# Antibody recognition of an HTH LysR-type domain

The target is an HTH lysR-type domain-containing protein from Actinomycetes.

Target sequence: MSLTALRVFRAVAEQGTFTTAAASLGYTQSAVSRQIAAIERVAGAELLERRRDGVRLTAAGRVVMRCAAVVLDEIDATARELSGLPGEAGTVRLG

Starting antibody Fv, numbered sequentially along each chain: VH: EVQLQQSGAELVRPGALVKLSCKASGFTFTSLEIHWVKQRPEQGLEWIGWINPGNGNTIYDPRFRGKASITADTSSNTAYLQLSSLTSEDAAVYYCATDDESGTAPFVYWGQGTTLTVSA VL: DIQMTQSPSSLFASLGGKVTITCKASQDIDKNLAWFQHKPGKGPRLLIHYADELQPGIPSRFSGSGSGRDYSFSISNLEPEDIATYYCLQDLRGATFGGGTKLEIK

Structure prediction before any mutation:
């Protein structure tokens, strides 16, 4: 299960359609669709239910969404901490 | 039976403007992205950009910003590629392409190509 | 922008042999990579998508593999109809073709 797949999944769930998620991420619709299929394959279940007005989470989708939110938030927090360290990576000094 | 039918060959003068068309049938036009690709023998295949016909959003490769303009007309199921300020570097075959309707495989359907010739 | 570096730019091979072509992305594209066959006078034909998924109707002697930034494409049991130029394509962010590999069979 890749970070890209988790980010795509969260975006689709939040934006409500594959098209709006693709636009928000700068991805193609095909990339979004493939990433959703990949995460559903790993999960062994459908995570999204297609509707006429968009998509919504299944019961399995809500389980995976809780995990995705925690994982992605921790990864983003770590990246922010690293960019704040002195060295080659940034202009911000913390000590 | 998804089909992309492109407009015919164009012969234009340097500095002119041309608008190429790509008419889609066999799928819901607003559900898939339409891509444009330039093909020259020595340069290979170059992606120009895409349009989402449902909302009109476009993305371009930086090399084609200011050169290319992609639009779509949902009433006629037609996408357009407009090229401005033509030079000999714009002489090429131009393709439109789209993904399969499931969205899993990219660039499954291709138009037949439109040859653009730029002559002094 | 995601850059794609495809190698080699050209190949000579024997009938019945095997060739391998590589593509390296400038950043992780998470298997959002496709392989195309392009013959003169025709539009490109999709062979493989998602790095290793063979399109319907494409012979199993075509294969792909890879992840992250590094991807490979192979043709085994080469046949005369395999003479073509082959391209990789990333389509995670916009799309980018590799420079192509011209395959010649002697």
């Amino acid at each position: 299960m890749s970070l890209t797949a988790l980010r795509v999944f969260r975006a689709v769930a939040e934006q409500g359609t594959f098209t709006t998620a693709a636009a928000s991420l700068g991805y193609t619709q095909s990339a979004v669709s493939r990433q959703i299929a990949a995460i559903e394959r790993v999960a062994g279940a459908e995570l999204l239910e297609r509707r006429r007005d968009g998509v919504r989470l299944t019961a399995a989708g809500r389980v995976v969404m809780r995990c995705a939110a925690v994982v992605l938030d921790e990864i983003d927090a770590t990246a922010r901490e690293l960019s704040g360290l002195p060295g080659e990576a940034g202009t911000v000094r913390l000590g | 039976e998804v089909q992309l039918q492109q407009s015919g060959a164009e012969l234009v003068r340097p500095g002119a403007l041309v608008k190429l068309s790509c008419k889609a049938s066999g799928f819901t036009f607003t559900s898939l992205e339409i891509h444009w690709v330039k093909q020259r023998p020595e340069q290979g295949l170059e992606w120009i950009g895409w349009i989402n016909p449902g909302n009109g959003n476009t993305i371009y490769d930086p090399r084609f910003r200011g050169k290319a303009s992609i639009t779509a007309d949902t009433s006629s199921n037609t996408a357009y590629l407009q090229l401005s300020s033509l030079t000999s570097e714009d002489a090429a075959v131009y393709y439109c392409a789209t993904d399969d309707e499931s969205g899993t495989a990219p660039f499954v359907y291709w138009g037949q190509g439109t040859t653009l010739t730029v002559s002094a | 922008d995601i850059q794609m570096t495809q190698s080699p730019s050209s190949l000579f091979a024997s009938l019945g042999g095997k060739v391998t072509i590589t593509c390296k992305a400038s950043q992780d594209i998470d298997k959002n990579l496709a392989w195309f066959q392009h013959k003169p006078g025709k539009g490109p034909r999709l062979l493989i998508h998602y790095a290793d998924e063979l399109q319907p109707g494409i012979p199993s002697r075509f294969s792909g593999s890879g992840s992250g930034r590094d991807y490979s494409f192979s043709i085994s049991n080469l046949e005369p109809e395999d003479i073509a130029t082959y391209y990789c394509l990333q389509d995670l962010r916009g799309a980018t073709f590799g420079g192509g590999t011209k395959l010649e069979i002697k």

All structures here are models, and every effect on binding comes from calculation rather than experiment.

1. Mutating VL Leu92 to Met, in CDR-L3, leaves computed binding essentially unchanged. Both side chains lie against Tyr27 in a target loop, so a flexible hydrophobic residue seems able to stand in for the branched one. Elsewhere, VH Glu33 stops packing on target Thr28, and VL Asp30 loses its backbone hydrogen bond to target Gln35. The starting design remains the baseline.

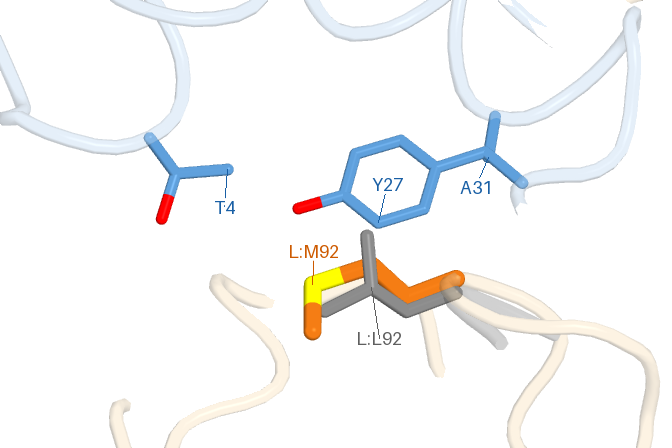
VL Leu92 to Met beside target Thr4, Tyr27 and Ala31, with the old side chain gray, the new one orange and target residues blue. Each close-up shows one of several predicted models, with close polar atoms joined by dashes; a bond that most other predictions lack is treated as absent in the text.

2. With VH Glu33 to Tyr, VL Leu92 to Phe and VL Gly94 to Asn, the modelled interface deteriorates. In the baseline, Glu33 of CDR-H1 packs on target Thr28 and Gln29 and hydrogen-bonds to the Gln29 backbone, while Gly94 grazes target Gly26 and Thr28. All three replacements add bulk around the same loop and may crowd it, but the variant cannot be placed reliably and is dropped.

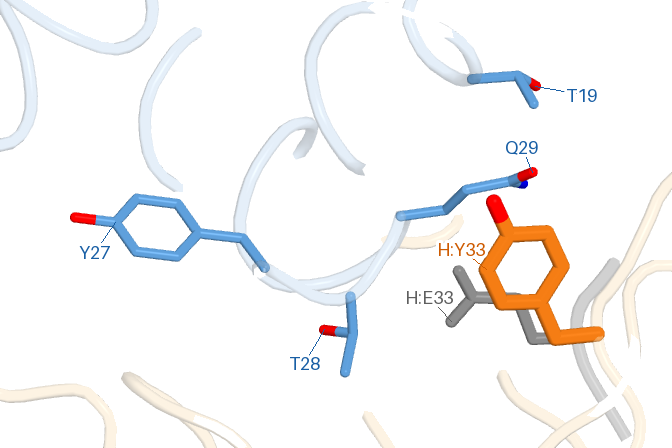
VH Glu33 to Tyr, overlaid on the baseline pose, near target Thr19, Tyr27, Thr28 and Gln29.

3. Combining VL Leu92 to Ala with VL Arg93 to Asn is predicted to diminish binding. Both original CDR-L3 residues pack on target Tyr27, and Arg93 also hydrogen-bonds to the backbone of target Leu25. Shortening both probably removes cover from the aromatic ring, although the new contacts are uncertain. The baseline stands.

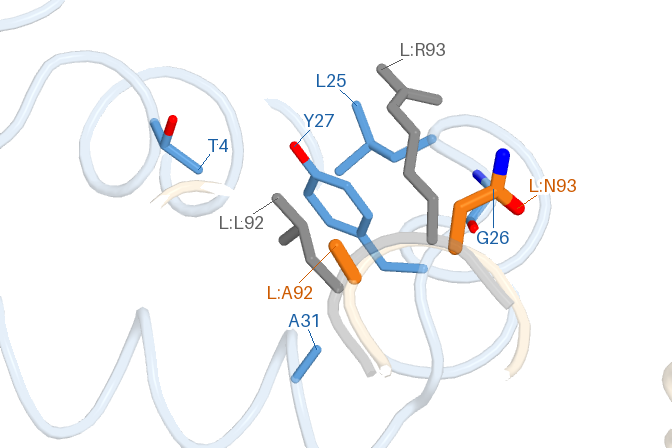
VL Leu92 to Ala and Arg93 to Asn near target Leu25, Gly26 and Tyr27.

4. Computed binding goes down for VH Glu33 to Ala together with VL Leu92 to Tyr. Alanine cannot make the glutamate's hydrogen bond to target Gln29, and tyrosine brings a rigid ring to the spot where leucine meets target Tyr27. Either could be responsible, and no dependable pose emerges. Neither mutation is kept.

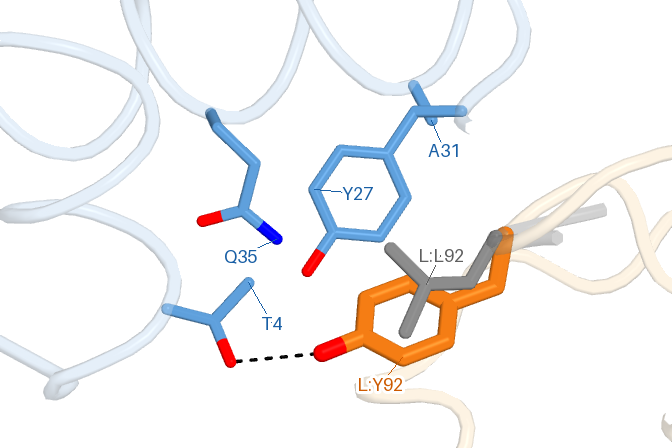
VL Leu92 to Tyr near target Thr4, Tyr27, Ala31 and Gln35.

5. Mutating VH Gly103 to Lys and VH Thr104 to Leu, both in CDR-H3, is predicted to boost binding. Leu104 preserves the threonine's backbone hydrogen bond to target Arg34 and adds packing on Ser33 and Arg34 in the target helix. Lys103 only brushes target Gln29, Ser30, Ser33 and Arg34, without the glycine's backbone bond to Ser30. Leucine's nonpolar contact is a plausible source of the gain, but the mutations are not tested separately. The pair enters the baseline.

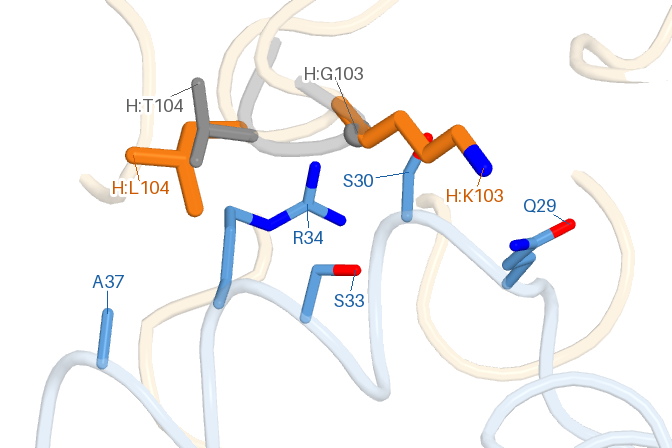
VH Gly103 to Lys and Thr104 to Leu along target Gln29, Ser30, Ser33, Arg34 and Ala37.

6. When VL Asn32 to Asp, VL Tyr50 to His and VL Leu92 to Met are combined, the modelled interface deteriorates sharply. In the baseline, Asn32 of CDR-L1 hydrogen-bonds to target Arg34, and Tyr50 of CDR-L2 lightly touches the target helix from Arg34 to Arg41. The variant has no trustworthy pose. Since Met92 was tolerated earlier, suspicion falls on the two changes near Arg34. All three are discarded.

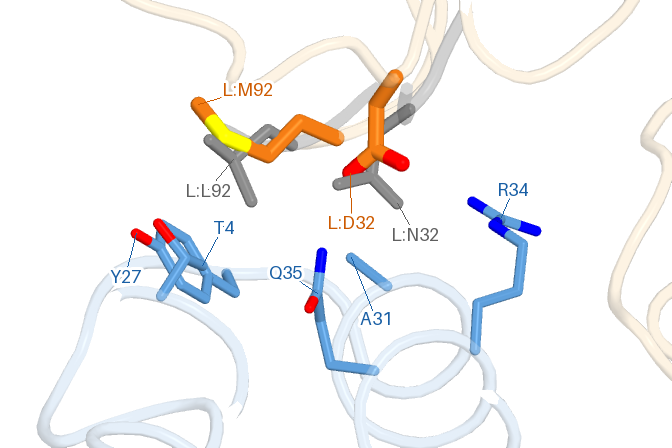
VL Leu92 to Met and Asn32 to Asp near target Tyr27, Ala31 and Arg34.

7. Pairing VL Asn32 to Trp with VL Glu53 to Arg sends computed binding steeply down. Glu53, in CDR-L2, forms a salt bridge with target Arg41, and an arginine would set like charges face to face. Tryptophan replaces the small amide that bonds to target Arg34 with a bulky ring. Repulsion and crowding are both plausible, though the pose is too uncertain to confirm either. The baseline is retained.

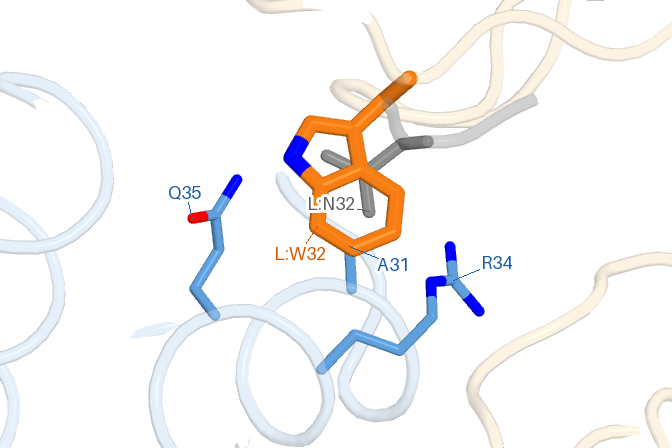
VL Asn32 to Trp near target Ala31, Arg34 and Gln35.

8. A variant carrying VL Asn32 to Asp, VL Tyr50 to Asn and VL Asp91 to Glu is predicted to diminish binding. Asp32 turns a hydrogen bond with target Arg34 into a salt bridge, and Asn50 barely reaches that arginine. Glu91, in CDR-L3, keeps the aspartate's salt bridge to Arg34 but loses its backbone hydrogen bond to target Thr28. New packing by VH Glu33 on target Gln29 and VH Asp99 on target Ser30 apparently does not compensate, and the variant is set aside.

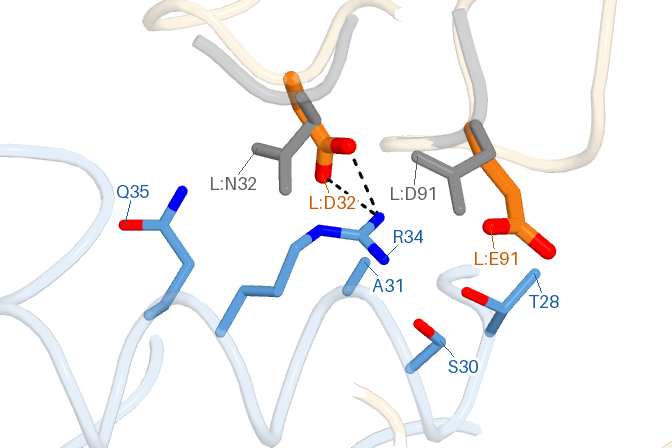
VL Asp91 to Glu and Asn32 to Asp around target Thr28, Ala31 and Arg34.

9. For VH Leu104 to Phe, VL Tyr50 to Glu and VL Leu92 to Asn, computed binding goes down markedly. The mutations enlarge the residue packed on target Ser33 and Arg34, put a charge near target Ala38, and make a nonpolar partner of target Tyr27 polar. Without a credible pose, their effects cannot be separated. None is carried forward.

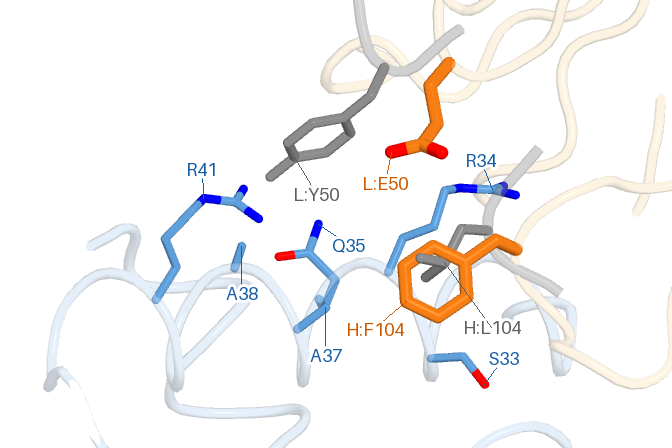
VH Leu104 to Phe and VL Tyr50 to Glu beside target Ser33, Arg34, Ala38 and Arg41.

10. The modelled interface deteriorates severely on mutating VH Glu33 to Gln and VL Asp91 to Gln. Glu33 hydrogen-bonds to the backbone of target Gln29, and Asp91 pairs with target Arg34. Neutral amides can still form hydrogen bonds but not salt bridges, so the lost charges probably matter, though the variant's own contacts are unresolved. The baseline keeps both acids.

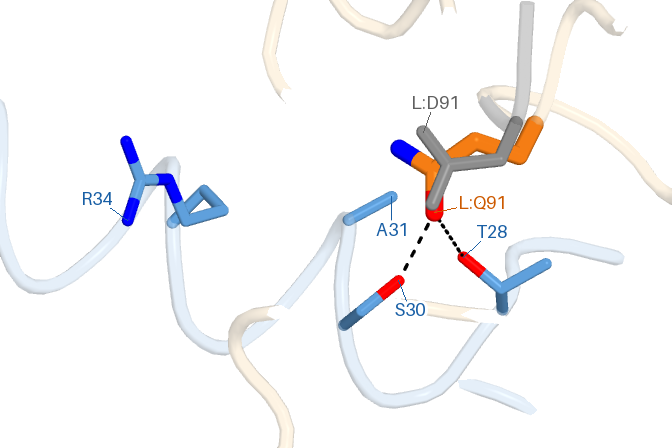
VL Asp91 to Gln near target Thr28, Ser30, Ala31 and Arg34.

11. Mutating VH Trp50 to His and VL Leu92 to Trp is predicted to diminish binding. At VH position 50, in CDR-H2, either ring merely skims target Thr28. Trp92 keeps the leucine's backbone-to-backbone bond with Thr28 and spreads its packing beyond target Tyr27 to Thr4, Ala31 and Gln35. However, VL Asp30 no longer packs on Thr4, and VL Arg93 loses its bond to target Leu25. The larger ring may gain contacts at its neighbors' expense. The pair is not adopted.

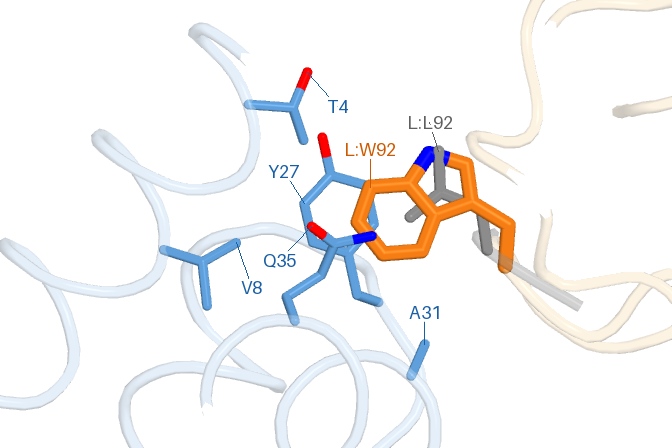
VL Leu92 to Trp among target Thr4, Val8, Tyr27, Ala31 and Gln35.

12. With VL Asp30 to Glu alone, in CDR-L1, the modelled interface improves. Both acids pack on target Thr4 and hydrogen-bond to target Ser2, but glutamate trades a hydrogen bond to target Gln35 for one to Thr4. Its extra methylene may give a more comfortable reach to the target's N-terminal region. Glu30 joins the baseline.

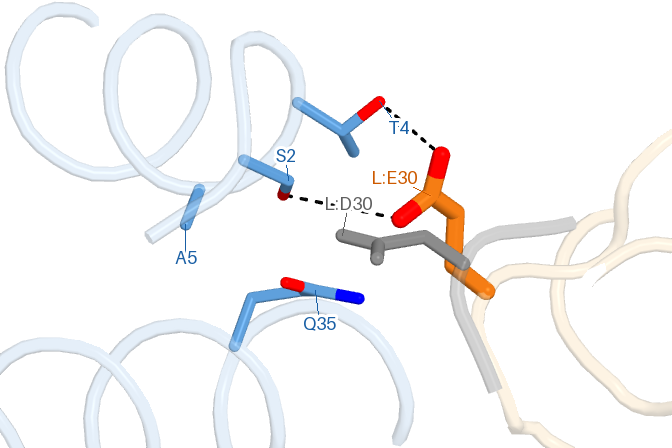
VL Asp30 to Glu near target Ser2, Thr4, Ala5 and Gln35.

13. On its own, VL Asn32 to Asp is predicted to diminish binding greatly. Asparagine packs on target Ala31 and hydrogen-bonds to target Arg34, whereas aspartate forms a salt bridge with Arg34 and loses the Ala31 contact. Because VL Asp91 already pairs with this arginine, a second carboxylate may cost more in desolvation and repulsion than it returns. This could also contribute to the losses in variants 6 and 8. Asn32 stays.

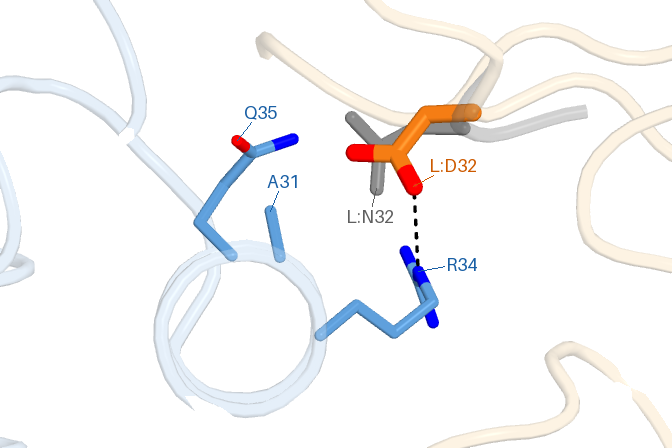
VL Asn32 to Asp beside target Ala31, Arg34 and Gln35.

14. Computed binding holds about level with VL Gly94 to Leu. Glycine and leucine alike make only glancing contact with target Thr28, suggesting that this CDR-L3 position has room for a side chain but offers it little to grip. The baseline keeps glycine.

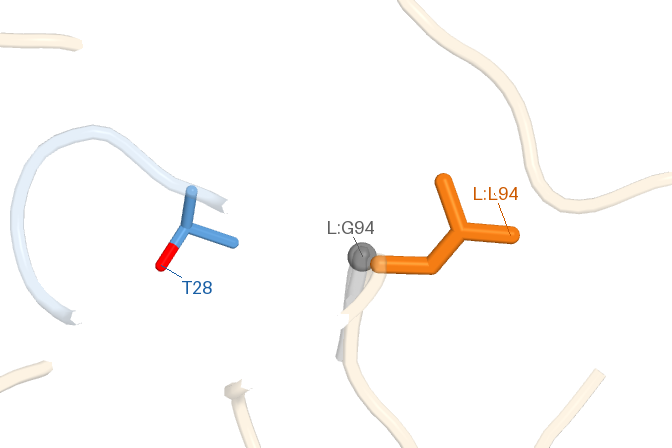
VL Gly94 to Leu near target Thr28.

15. Mutating VL Arg93 to His makes the modelled interface deteriorate substantially. Histidine still packs on target Tyr27, and its hydrogen bond goes to the backbone of target Gly26 instead of Leu25. So small a shift in contacts does not explain the size of the loss. Arginine's reach and positive charge may suit the exposed carbonyls where the target helix ends. Arg93 is retained.

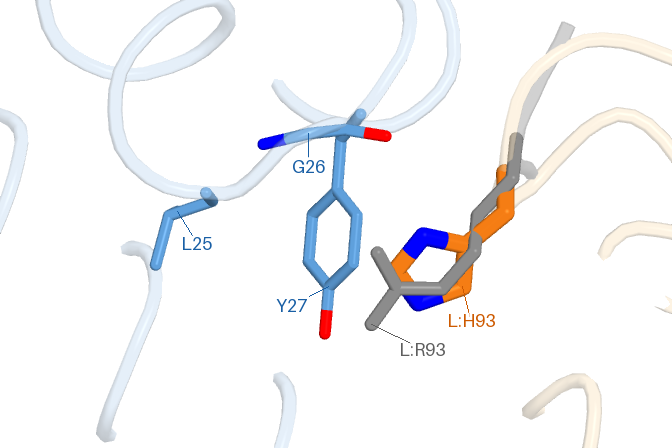
VL Arg93 to His beside target Leu25, Gly26 and Tyr27.

16. Together, VH Pro106 to Ser and VL Asn32 to Val drive computed binding far down. Pro106 lightly touches target Arg34 and may stiffen CDR-H3, while valine cannot reproduce the asparagine's hydrogen bond to the same arginine. No reliable pose is available to distinguish these explanations. The baseline is unchanged.

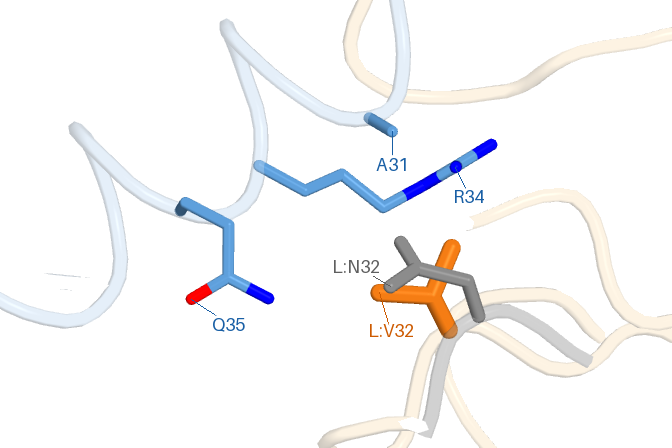
VL Asn32 to Val near target Ala31, Arg34 and Gln35.

17. The combination of VH Val108 to Ala, VL Glu30 to Gln and VL Tyr50 to Phe is predicted to boost binding. Position 108 of CDR-H3 has no steady target contact with either residue. Gln30 still packs on target Thr4, giving up the hydrogen bonds to Ser2 and Thr4 while its backbone bonds to target Gln35. Phe50 extends the tyrosine's packing on target Arg34 to Ala38, perhaps because a ring without a hydroxyl suits that nonpolar patch. No single mutation can be credited, and all three enter the baseline.

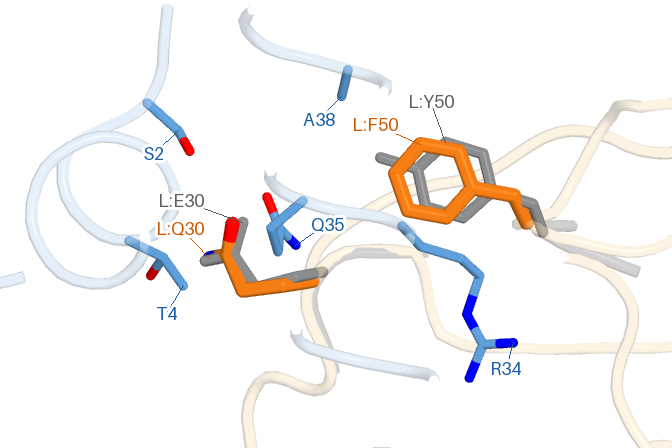
VL Glu30 to Gln and Tyr50 to Phe near target Ser2, Thr4, Arg34, Gln35 and Ala38.

The best design overall is variant 17, which carries VH Lys103, Leu104 and Ala108 with VL Gln30 and Phe50. Its predicted binding is far better than that of the starting design, and its modelled interface is of moderate confidence.

Final sequence: VH: EVQLQQSGAELVRPGALVKLSCKASGFTFTSLEIHWVKQRPEQGLEWIGWINPGNGNTIYDPRFRGKASITADTSSNTAYLQLSSLTSEDAAVYYCATDDESKLAPFAYWGQGTTLTVSA VL: DIQMTQSPSSLFASLGGKVTITCKASQDIQKNLAWFQHKPGKGPRLLIHFADELQPGIPSRFSGSGSGRDYSFSISNLEPEDIATYYCLQDLRGATFGGGTKLEIK

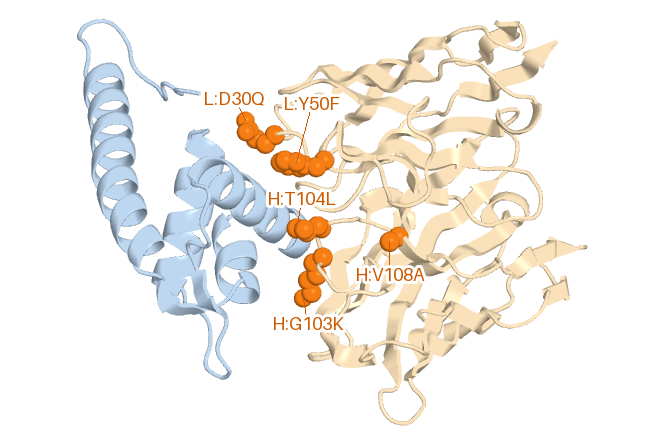
The whole final complex, with the target pale blue, the binder pale orange and side chains that differ from the start as orange spheres.

The predictions favor a binder organized around target Arg34, with an acid at VL Asp91, a neutral amide at VL Asn32, and nonpolar packing from VH Leu104, VH Pro106 and VL Phe50. Leu104 and Phe50 also cover target Ala37 and Ala38. Along the same helix, the favored design has VL Glu53 paired with target Arg41, VH Asp99 and the backbone of VH Lys103 bonded to target Ser30, and Lys103 packed on target Gln29.

At target Tyr27, the models favor a medium-sized hydrophobic residue, Leu or Met, at VL position 92, and a long, basic VL Arg93, which in the final design bonds to the target Gly26 backbone. Near target Thr4, VL position 30 does better with Glu than Asp, and Gln also fits in the final combination.

The clearest changes to avoid are Asp at VL position 32 and His at VL position 93, each predicted to be costly alone. Aromatic rings at VL position 92 and removal of the acids at VH 33, VL 53 or VL 91 also appear unfavorable, though only combined mutations support this. On this surface, an added salt bridge or a wider spread of contacts does not by itself mean better predicted binding.